Reshaping a minibinder against a clostridial regulator

A single tyrosine stands out from a long helical stretch of our target, the only aromatic side chain among its leucines, isoleucines and charged residues. The target is a polyhydroxyalkanoate synthesis regulator from an unclassified Clostridium, or possibly one domain of it.

Target sequence: MVDELKKVLLAGLGSAAYTYEKGSKLIDGMVEKGKITLDEGKELSQELKKNIKEKGEKVSEKVKPVSKQDISDLLEAYTAGLKAEITDLKDRVAKLEDKVQ

Starting binder, 91 residues: SSSEEIKELKAELIRRNAALKALDSFKKILLKFLKDDDDDDDDDYYTRETLKELFAKNSDAFAAFHRALEMDEDNEAAQDLLDFFKFVFSD

The predicted pose of the binder on its target:
Amino acid sequence: MVDELKKVLLAGLGSAAYTYEKGSKLIDGMVEKGKITLDEGKELSQELKKNIKEKGEKVSEKVKPVSKQDISDLLEAYTAGLKAEITDLKDRVAKLEDKVQ
Amino acid sequence: SSSEEIKELKAELIRRNAALKALDSFKKILLKFLKDDDDDDDDDYYTRETLKELFAKNSDAFAAFHRALEMDEDNEAAQDLLDFFKFVFSD
Repeated sequence: MVDELKKVLLAGLGSAAYTYEKGSKLIDGMVEKGKITLDEGKELSQELKKNIKEKGEKVSEKVKPVSKQDISDLLEAYTAGLKAEITDLKDRVAKLEDKVQ
Repeated sequence: SSSEEIKELKAELIRRNAALKALDSFKKILLKFLKDDDDDDDDDYYTRETLKELFAKNSDAFAAFHRALEMDEDNEAAQDLLDFFKFVFSD
């Protein structure tokens, strides 16, 4: 589950869809809602920081402050959140269905 | 019971899949607009009036997405998007 969430979050970063602040808020929100554990949230936050450091050096030189990018960032943040929640829900359903048989 | 919990989780999954579908439809419209500058000059922003016109031309997709955001009350990204739409339509 954490590996799938990491994949979704890193894909969003790979597209330059959101900033560290928005990515961090997404992770914190999932921990607060109990959708991931605190340890899983810490792992994702560390990966987010690492990937933004690598991209921040190049992106900050070429990125202009634009409202077009702000919209794209908001849409990708929401996309990443929905996909993470869908992945989590599918996993929880599958585990419960295995128990019920 | 586990049977009731499964039912509740599946209902949540259906709602989130519907939200993602509405988002995908709206995102295609907006991203095409953002990428469809033929000459691709250094112009990198848009006006609220241009967005109002785009949303009016695609009112069904916009309405579906806006409704999905309203139903996702506890999602911070959804609230950020709702705030953005309030900004676009203010005044």

Every structure and verdict here comes from computation, not from measured affinity. That tyrosine is the target's Tyr78. The binder's first helix runs along the target from Ile71 to Leu96, while its third and fourth helices gather around Tyr78. Each mutant edits the incumbent, the best binder so far, and its edits carry forward only if it wins.

Q: Take tyrosine 46 to serine, aspartate 72 to methionine and aspartate 74 to tyrosine, all in loops. Tyr46 rests on target Lys68 and Ile71, Asp72 hydrogen-bonds to target Tyr78, and Asp74 has no lasting partner. Which is predicted to bind more tightly, mutant or incumbent?

A: The incumbent. The binder repositions, with Met72 reaching target Leu82 and Tyr74 meeting target Tyr78. These gains apparently cannot repay the lost hydrogen bond and Ser46's detachment, though no one edit can be blamed.

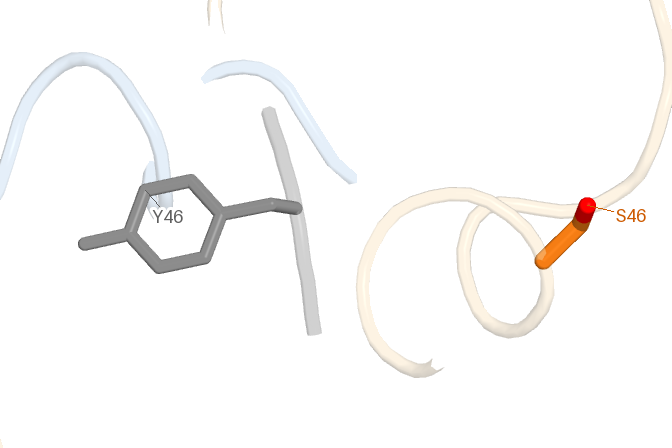
Tyrosine 46 to serine, with the old side chain gray and the new one orange; target residues, blue in these close-ups, are too distant to appear. Here and below, any dashes link polar atoms that lie close in one sampled model; the text follows the consensus of the predictions, so the two can differ.

Q: Ser2 grazes target Val100, Asn17 grazes target Ile86, and Leu81 contacts target Leu74, Leu75 and Tyr78. Is serine 2 to isoleucine, with asparagine 17 to valine and leucine 81 to methionine, an upgrade?

A: No, more of a predicted sidegrade. Ile2 engages target Leu96 and Val100, and Val17 engages Ile86, but Met81 loses its hold. Gains and losses may cancel.

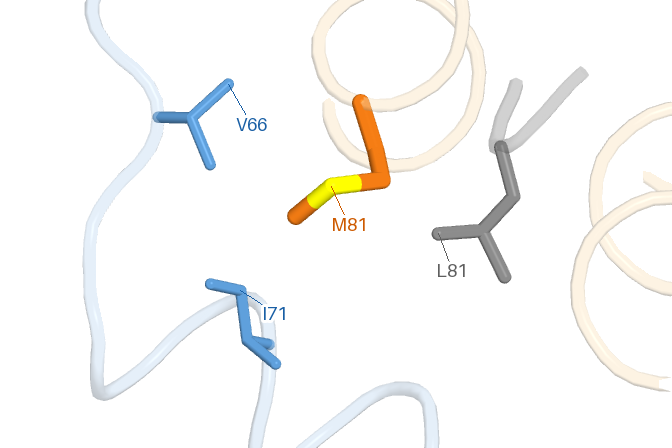
Leucine 81 to methionine, with target Val66 and Ile71.

Q: Ala77, in the fourth helix, touches the target's own Ala77 and Tyr78. Up, down or flat: how does alanine 77 to leucine affect binding?

A: Flat, by prediction. Leucine keeps the same partners, so its extra bulk seems to add little.

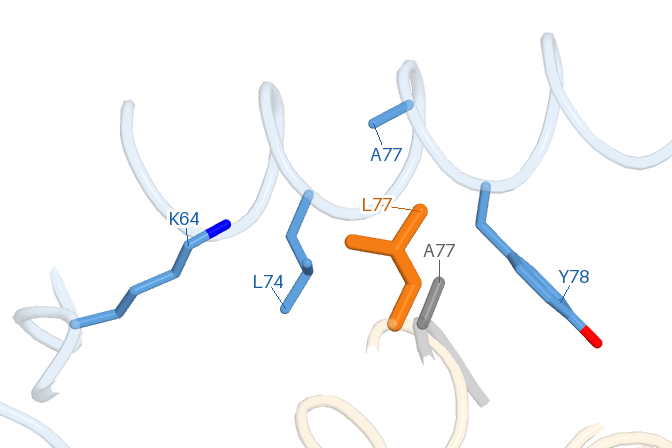
Alanine 77 to leucine, with target Lys64, Leu74, Ala77 and Tyr78.

Q: Lys27, in the first helix, lies against target Leu75 and forms a salt bridge with Glu76. How would you describe the impact of lysine 27 to asparagine?

A: Negative, most likely, in the model. Asparagine only brushes Leu75, and the bridge is gone. Lysine probably suits this spot by offering a long nonpolar stem to the leucine and a positive tip to the glutamate.

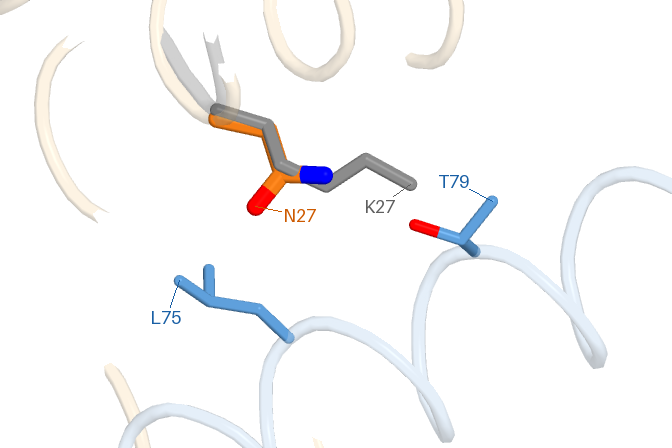
Lysine 27 to asparagine, with target Leu75 and Thr79.

Q: Try asparagine 17 to isoleucine with leucine 30 to tyrosine, both in the first helix. Asn17 skims target Ile86, and Leu30 contacts target Ile71. Is mutant or incumbent expected to bind more tightly?

A: The mutant, which becomes the incumbent. Ile17 settles against Ile86, while Tyr30 spans target Ile71 and Leu75 and hydrogen-bonds to the backbone of Lys68. Both plausibly cover more hydrophobic surface, but their shares cannot be separated.

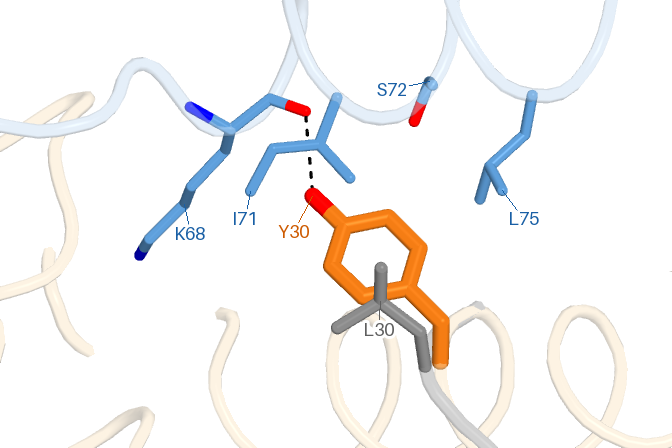
Leucine 30 to tyrosine, with target Lys68, Ile71, Ser72 and Leu75.

Q: Is tyrosine 30 to phenylalanine, which removes the hydroxyl bonded to target Lys68, an upgrade?

A: No, the prediction is a sidegrade. The ring still covers target Ile71 and Leu75, which suggests that the hydrogen bond contributes little. Tyr30 stays.

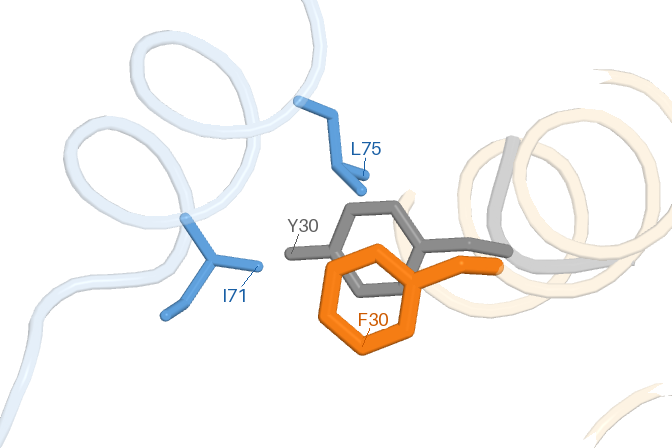
Tyrosine 30 to phenylalanine, with target Ile71 and Leu75.

Q: In the fourth helix, Leu81 meets target Leu74, Leu75 and Tyr78, while Asp83 has no regular partner. Does leucine 81 to serine with aspartate 83 to asparagine send binding up, down or flat?

A: Sharply down, by prediction. Ser81 disengages and Asn83 merely grazes target Val8. The binder moves, parting its Tyr30 from Leu75 and its Phe65 from Tyr78. Methionine also lost contact at 81 without such a fall, so a small polar residue may additionally unsettle the binder's own packing. The second edit leaves this uncertain.

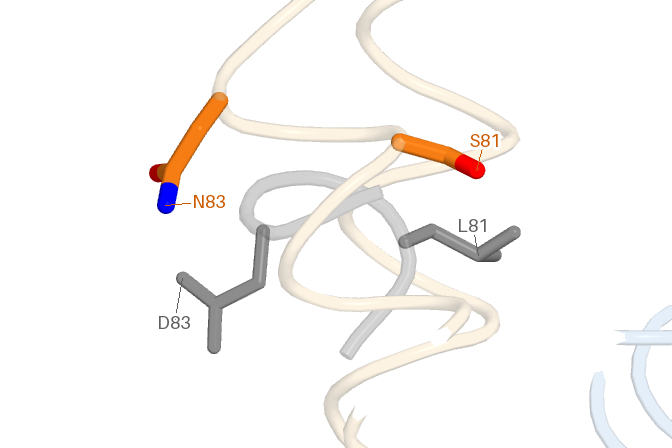
Leucine 81 to serine and aspartate 83 to asparagine, with no target residue near enough to show.

Q: Lys10 touches target Val93 and pairs with Glu97, and Tyr46 leans on target Lys68 and Ile71. What is the impact of lysine 10 to methionine with tyrosine 46 to arginine?

A: Probably negligible, as modelled. Met10 keeps Val93 without the salt bridge, and Arg46 finds no lasting partner as the binder resettles. The contacts do not explain why these losses cost so little.

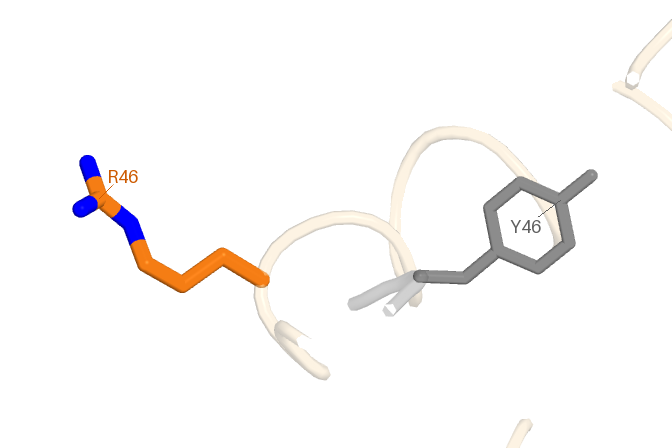
Tyrosine 46 to arginine, with no target residue within drawing range.

Q: Now take tyrosine 46 to valine alone, replacing the ring that lies on target Lys68 and Ile71. Which has the tighter predicted binding, mutant or incumbent?

A: The mutant, and it takes over. Val46 nestles against target Val66 and Lys68, making a backbone-to-backbone hydrogen bond with Val66. In the adjusted pose, binder Asp43 gains a backbone hydrogen bond to Lys68 and binder Leu51 reaches Ile71. A compact, branched side chain may let the two loops lie close together.

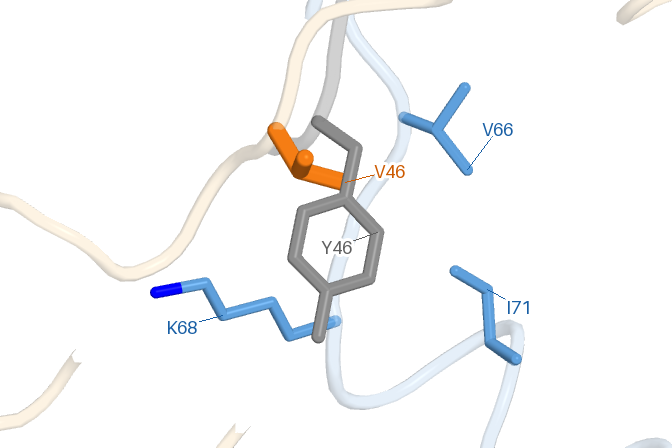
Tyrosine 46 to valine, with target Val66, Lys68 and Ile71.

Q: Arg16 covers target Leu82, Glu85, Ile86 and Leu89, forming a salt bridge with Glu85. Asp43 has its bond to target Lys68, and Leu81 touches target Leu74 and Tyr78. Is arginine 16 to threonine, with aspartate 43 to proline and leucine 81 to isoleucine, an upgrade?

A: Yes, a predicted upgrade, and all three edits carry forward. Thr16 gives up the bridge and Leu89, Pro43 only brushes Lys68, and Ile81 keeps both partners. The contacts do not account for the gain. Proline might stiffen the loop, but no edit is isolated.

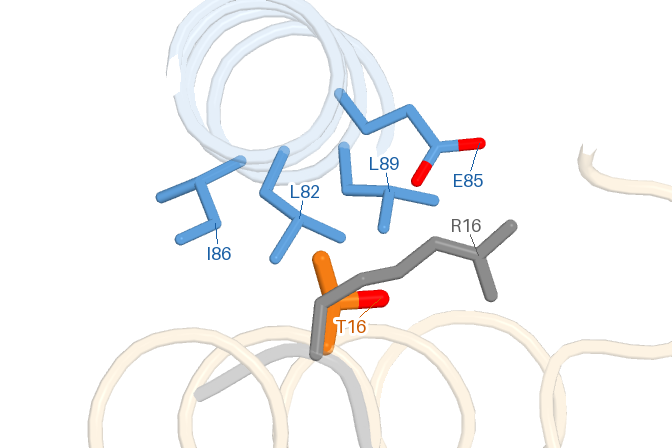
Arginine 16 to threonine, with target Leu82, Glu85, Ile86 and Leu89.

Q: Asp37, in a loop, forms a salt bridge with target Lys68. Up, down or flat for aspartate 37 to glutamate?

A: Computed binding is flat. The bridge survives, presumably because a flexible lysine accommodates either length of acid.

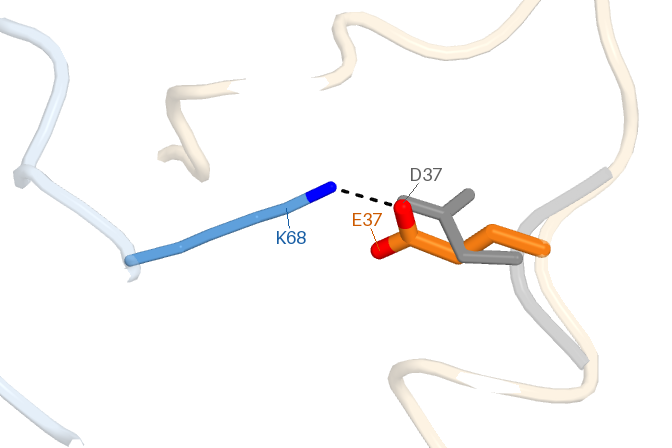
Aspartate 37 to glutamate, with target Lys68.

Q: Val46 holds target Val66 and Lys68, and Leu51, in the second helix, contacts target Val66 and Ile71. How would you describe the impact of valine 46 to isoleucine with leucine 51 to glutamine?

A: Most likely negative, in the prediction. Both positions let go, the binder shifts, and its Thr16 and Ala19 leave target Leu82. Polar glutamine may suit this hydrophobic patch poorly, or isoleucine may crowd the loop.

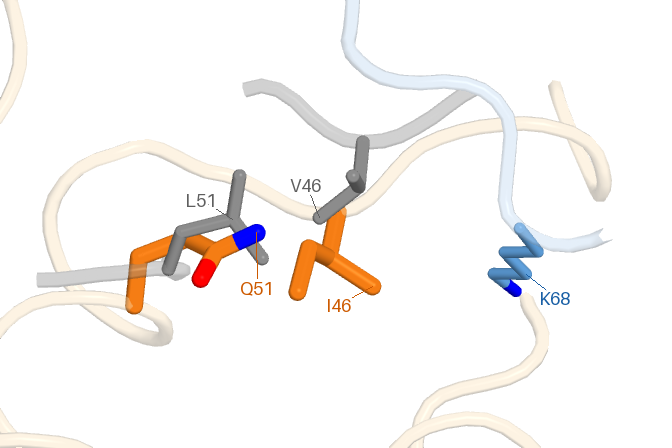
Valine 46 to isoleucine and leucine 51 to glutamine, with target Lys68.

Q: Consider isoleucine 17 to tryptophan, lysine 27 to asparagine and aspartate 80 to tryptophan. Ile17 touches target Ile86, Lys27 engages target Leu75, Glu76 and now Thr79, and Asp80 skims target Leu74. Does mutant or incumbent bind more tightly in the model?

A: The incumbent. Trp17 keeps Ile86, and Trp80 reaches target Val8, Leu9, Tyr18 and Leu26, but Asn27 forfeits the salt bridge and hydrogen bond. That edit lost on its own earlier, so it is a likely contributor.

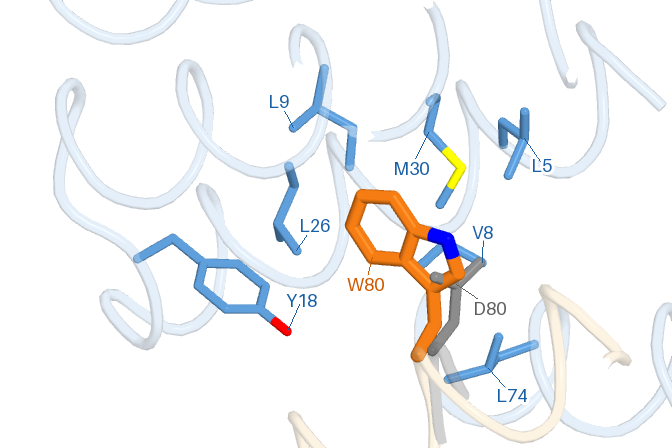
Aspartate 80 to tryptophan, with target residues including Val8, Leu9, Tyr18 and Leu26.

Q: Glu12, in the first helix, touches target Leu89 and sits near the like charge of Glu85. Is glutamate 12 to leucine an upgrade?

A: No, a sidegrade is expected. Leucine keeps Leu89 and removes the charge, so any repulsion was probably mild.

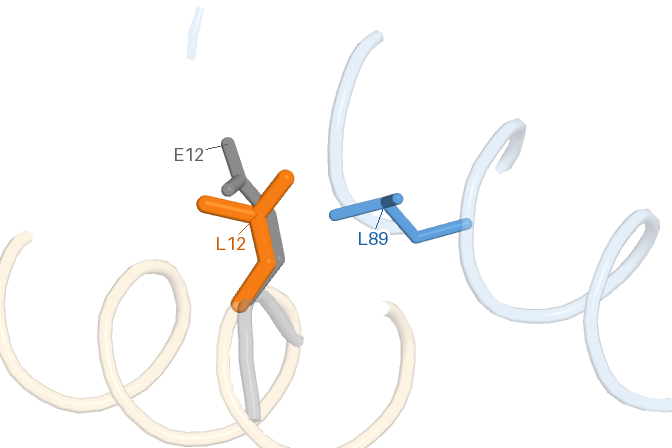
Glutamate 12 to leucine, with target Leu89.

Q: Ile17 contacts target Ile86, Asp40 makes a backbone hydrogen bond to target Lys22, and Leu51 lies on target Val66 and Ile71. Up, down or flat for isoleucine 17 to leucine, aspartate 40 to glutamate and leucine 51 to glutamine?

A: Far down, as computed. Leu17 retains Ile86, but Glu40 and Gln51 detach and the binder slips. Both mutants carrying Gln51 lose, which casts suspicion on it without isolating it.

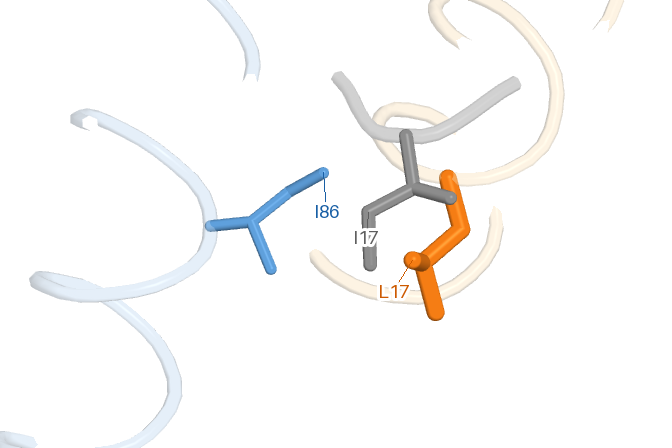
Isoleucine 17 to leucine, with target Ile86.

Q: Ile6, early in the first helix, rests against target Leu96 and Glu97. What impact would you expect from isoleucine 6 to leucine?

A: Negligible, most likely, by prediction. Leucine keeps both and adds target Val93, while binder Thr16 loses Leu82. Either hydrophobic shape seems to serve.

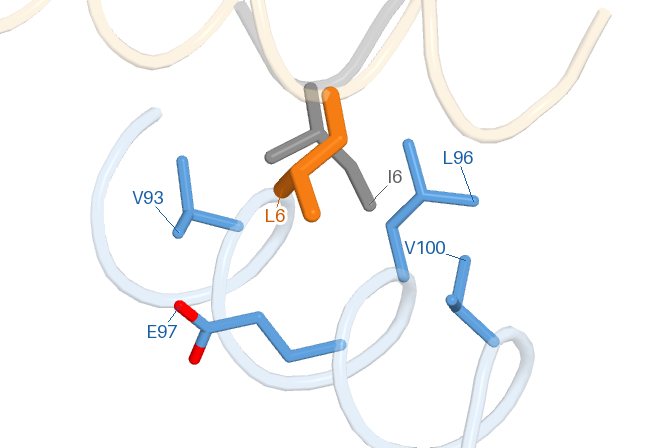
Isoleucine 6 to leucine, with target Val93, Leu96, Glu97 and Val100.

Q: Leu20 contacts target Leu82 and Ile86, Pro43 grazes target Lys68, and Tyr45 lies along target Pro65, Val66 and Ser67. Apply leucine 20 to tryptophan, proline 43 to alanine and tyrosine 45 to tryptophan. Which should bind more tightly?

A: The prediction favors the incumbent. Trp20 adds target Thr79 and Lys83, Ala43 regains a backbone bond to Lys68, and Trp45 keeps its partners. Yet the binder moves, and its Thr16 and Ala19 lose Leu82. Bulk at 20 may pry the helices apart, though similar shifts occur without it.

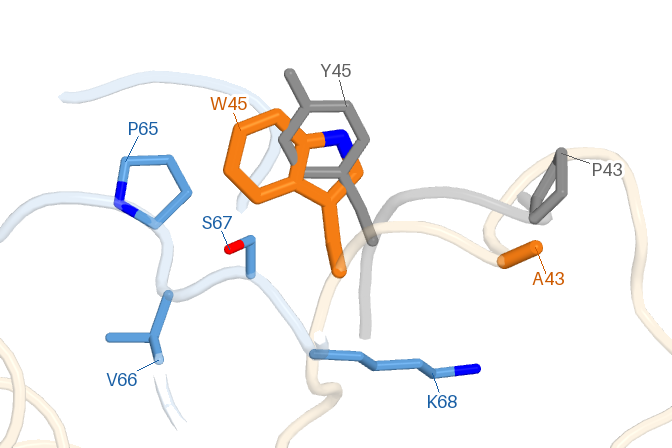
Tyrosine 45 to tryptophan and proline 43 to alanine, with target Pro65, Val66, Ser67 and Lys68.

Q: Asn75, in the loop before the fourth helix, touches target Tyr78. Is asparagine 75 to tyrosine an upgrade?

A: No, a predicted downgrade. The new ring meets target Leu74 instead and the binder is displaced, losing its Thr16 and Ala19 contacts with Leu82 and its Lys27 bond to Thr79. There may be too little room beside Tyr78 for another ring.

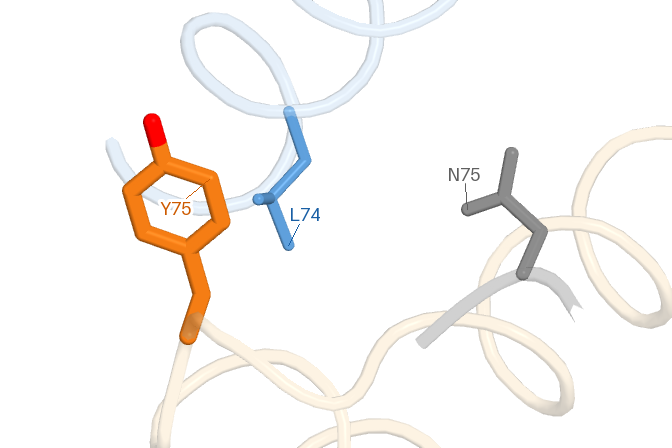
Asparagine 75 to tyrosine, with target Leu74.

The best design overall carries arginine 16 to threonine, asparagine 17 to isoleucine, leucine 30 to tyrosine, aspartate 43 to proline, tyrosine 46 to valine and leucine 81 to isoleucine. Its predicted binding is far better than the start's, and its interface is modelled with confidence.

Final binder: SSSEEIKELKAELIRTIAALKALDSFKKIYLKFLKDDDDDDDPDYVTRETLKELFAKNSDAFAAFHRALEMDEDNEAAQDILDFFKFVFSD

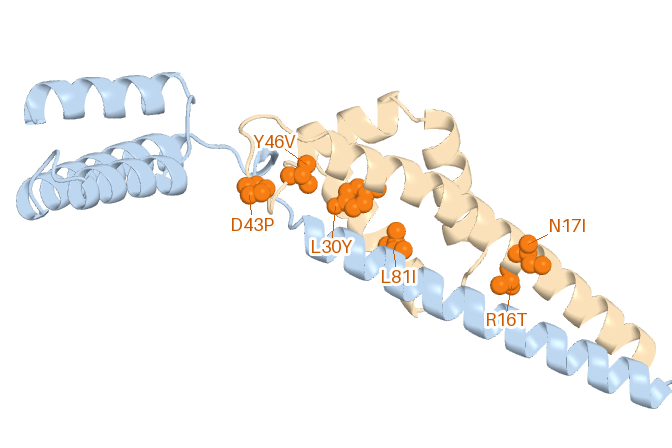
The whole final complex, with the target pale blue, the binder pale orange and the side chains that differ from the start as orange spheres.

What does this target want? The predictions favor continuous nonpolar cover along its long helix, from binder positions 6, 9, 13, 17, 20 and 23 to an aromatic ring at 30 over target Ile71 and Leu75. They favor a long positive side chain at 27, facing target Glu76. Around target Tyr78, the best model keeps the binder's Phe65, Leu69, Asp72 and Asn75, with a branched hydrophobic residue at 81. At the target's Val66 loop, the preference is for compact valine at 46, accompanied by leucine at 51.

The predictions argue against asparagine at 27 and tyrosine at 75 and, less certainly because other edits came along, against polar residues at 51 or 81 and tryptophan at 20. Extra contacts alone seem a poor guide, especially when they come with a shift that pulls the binder's first helix off target Leu82.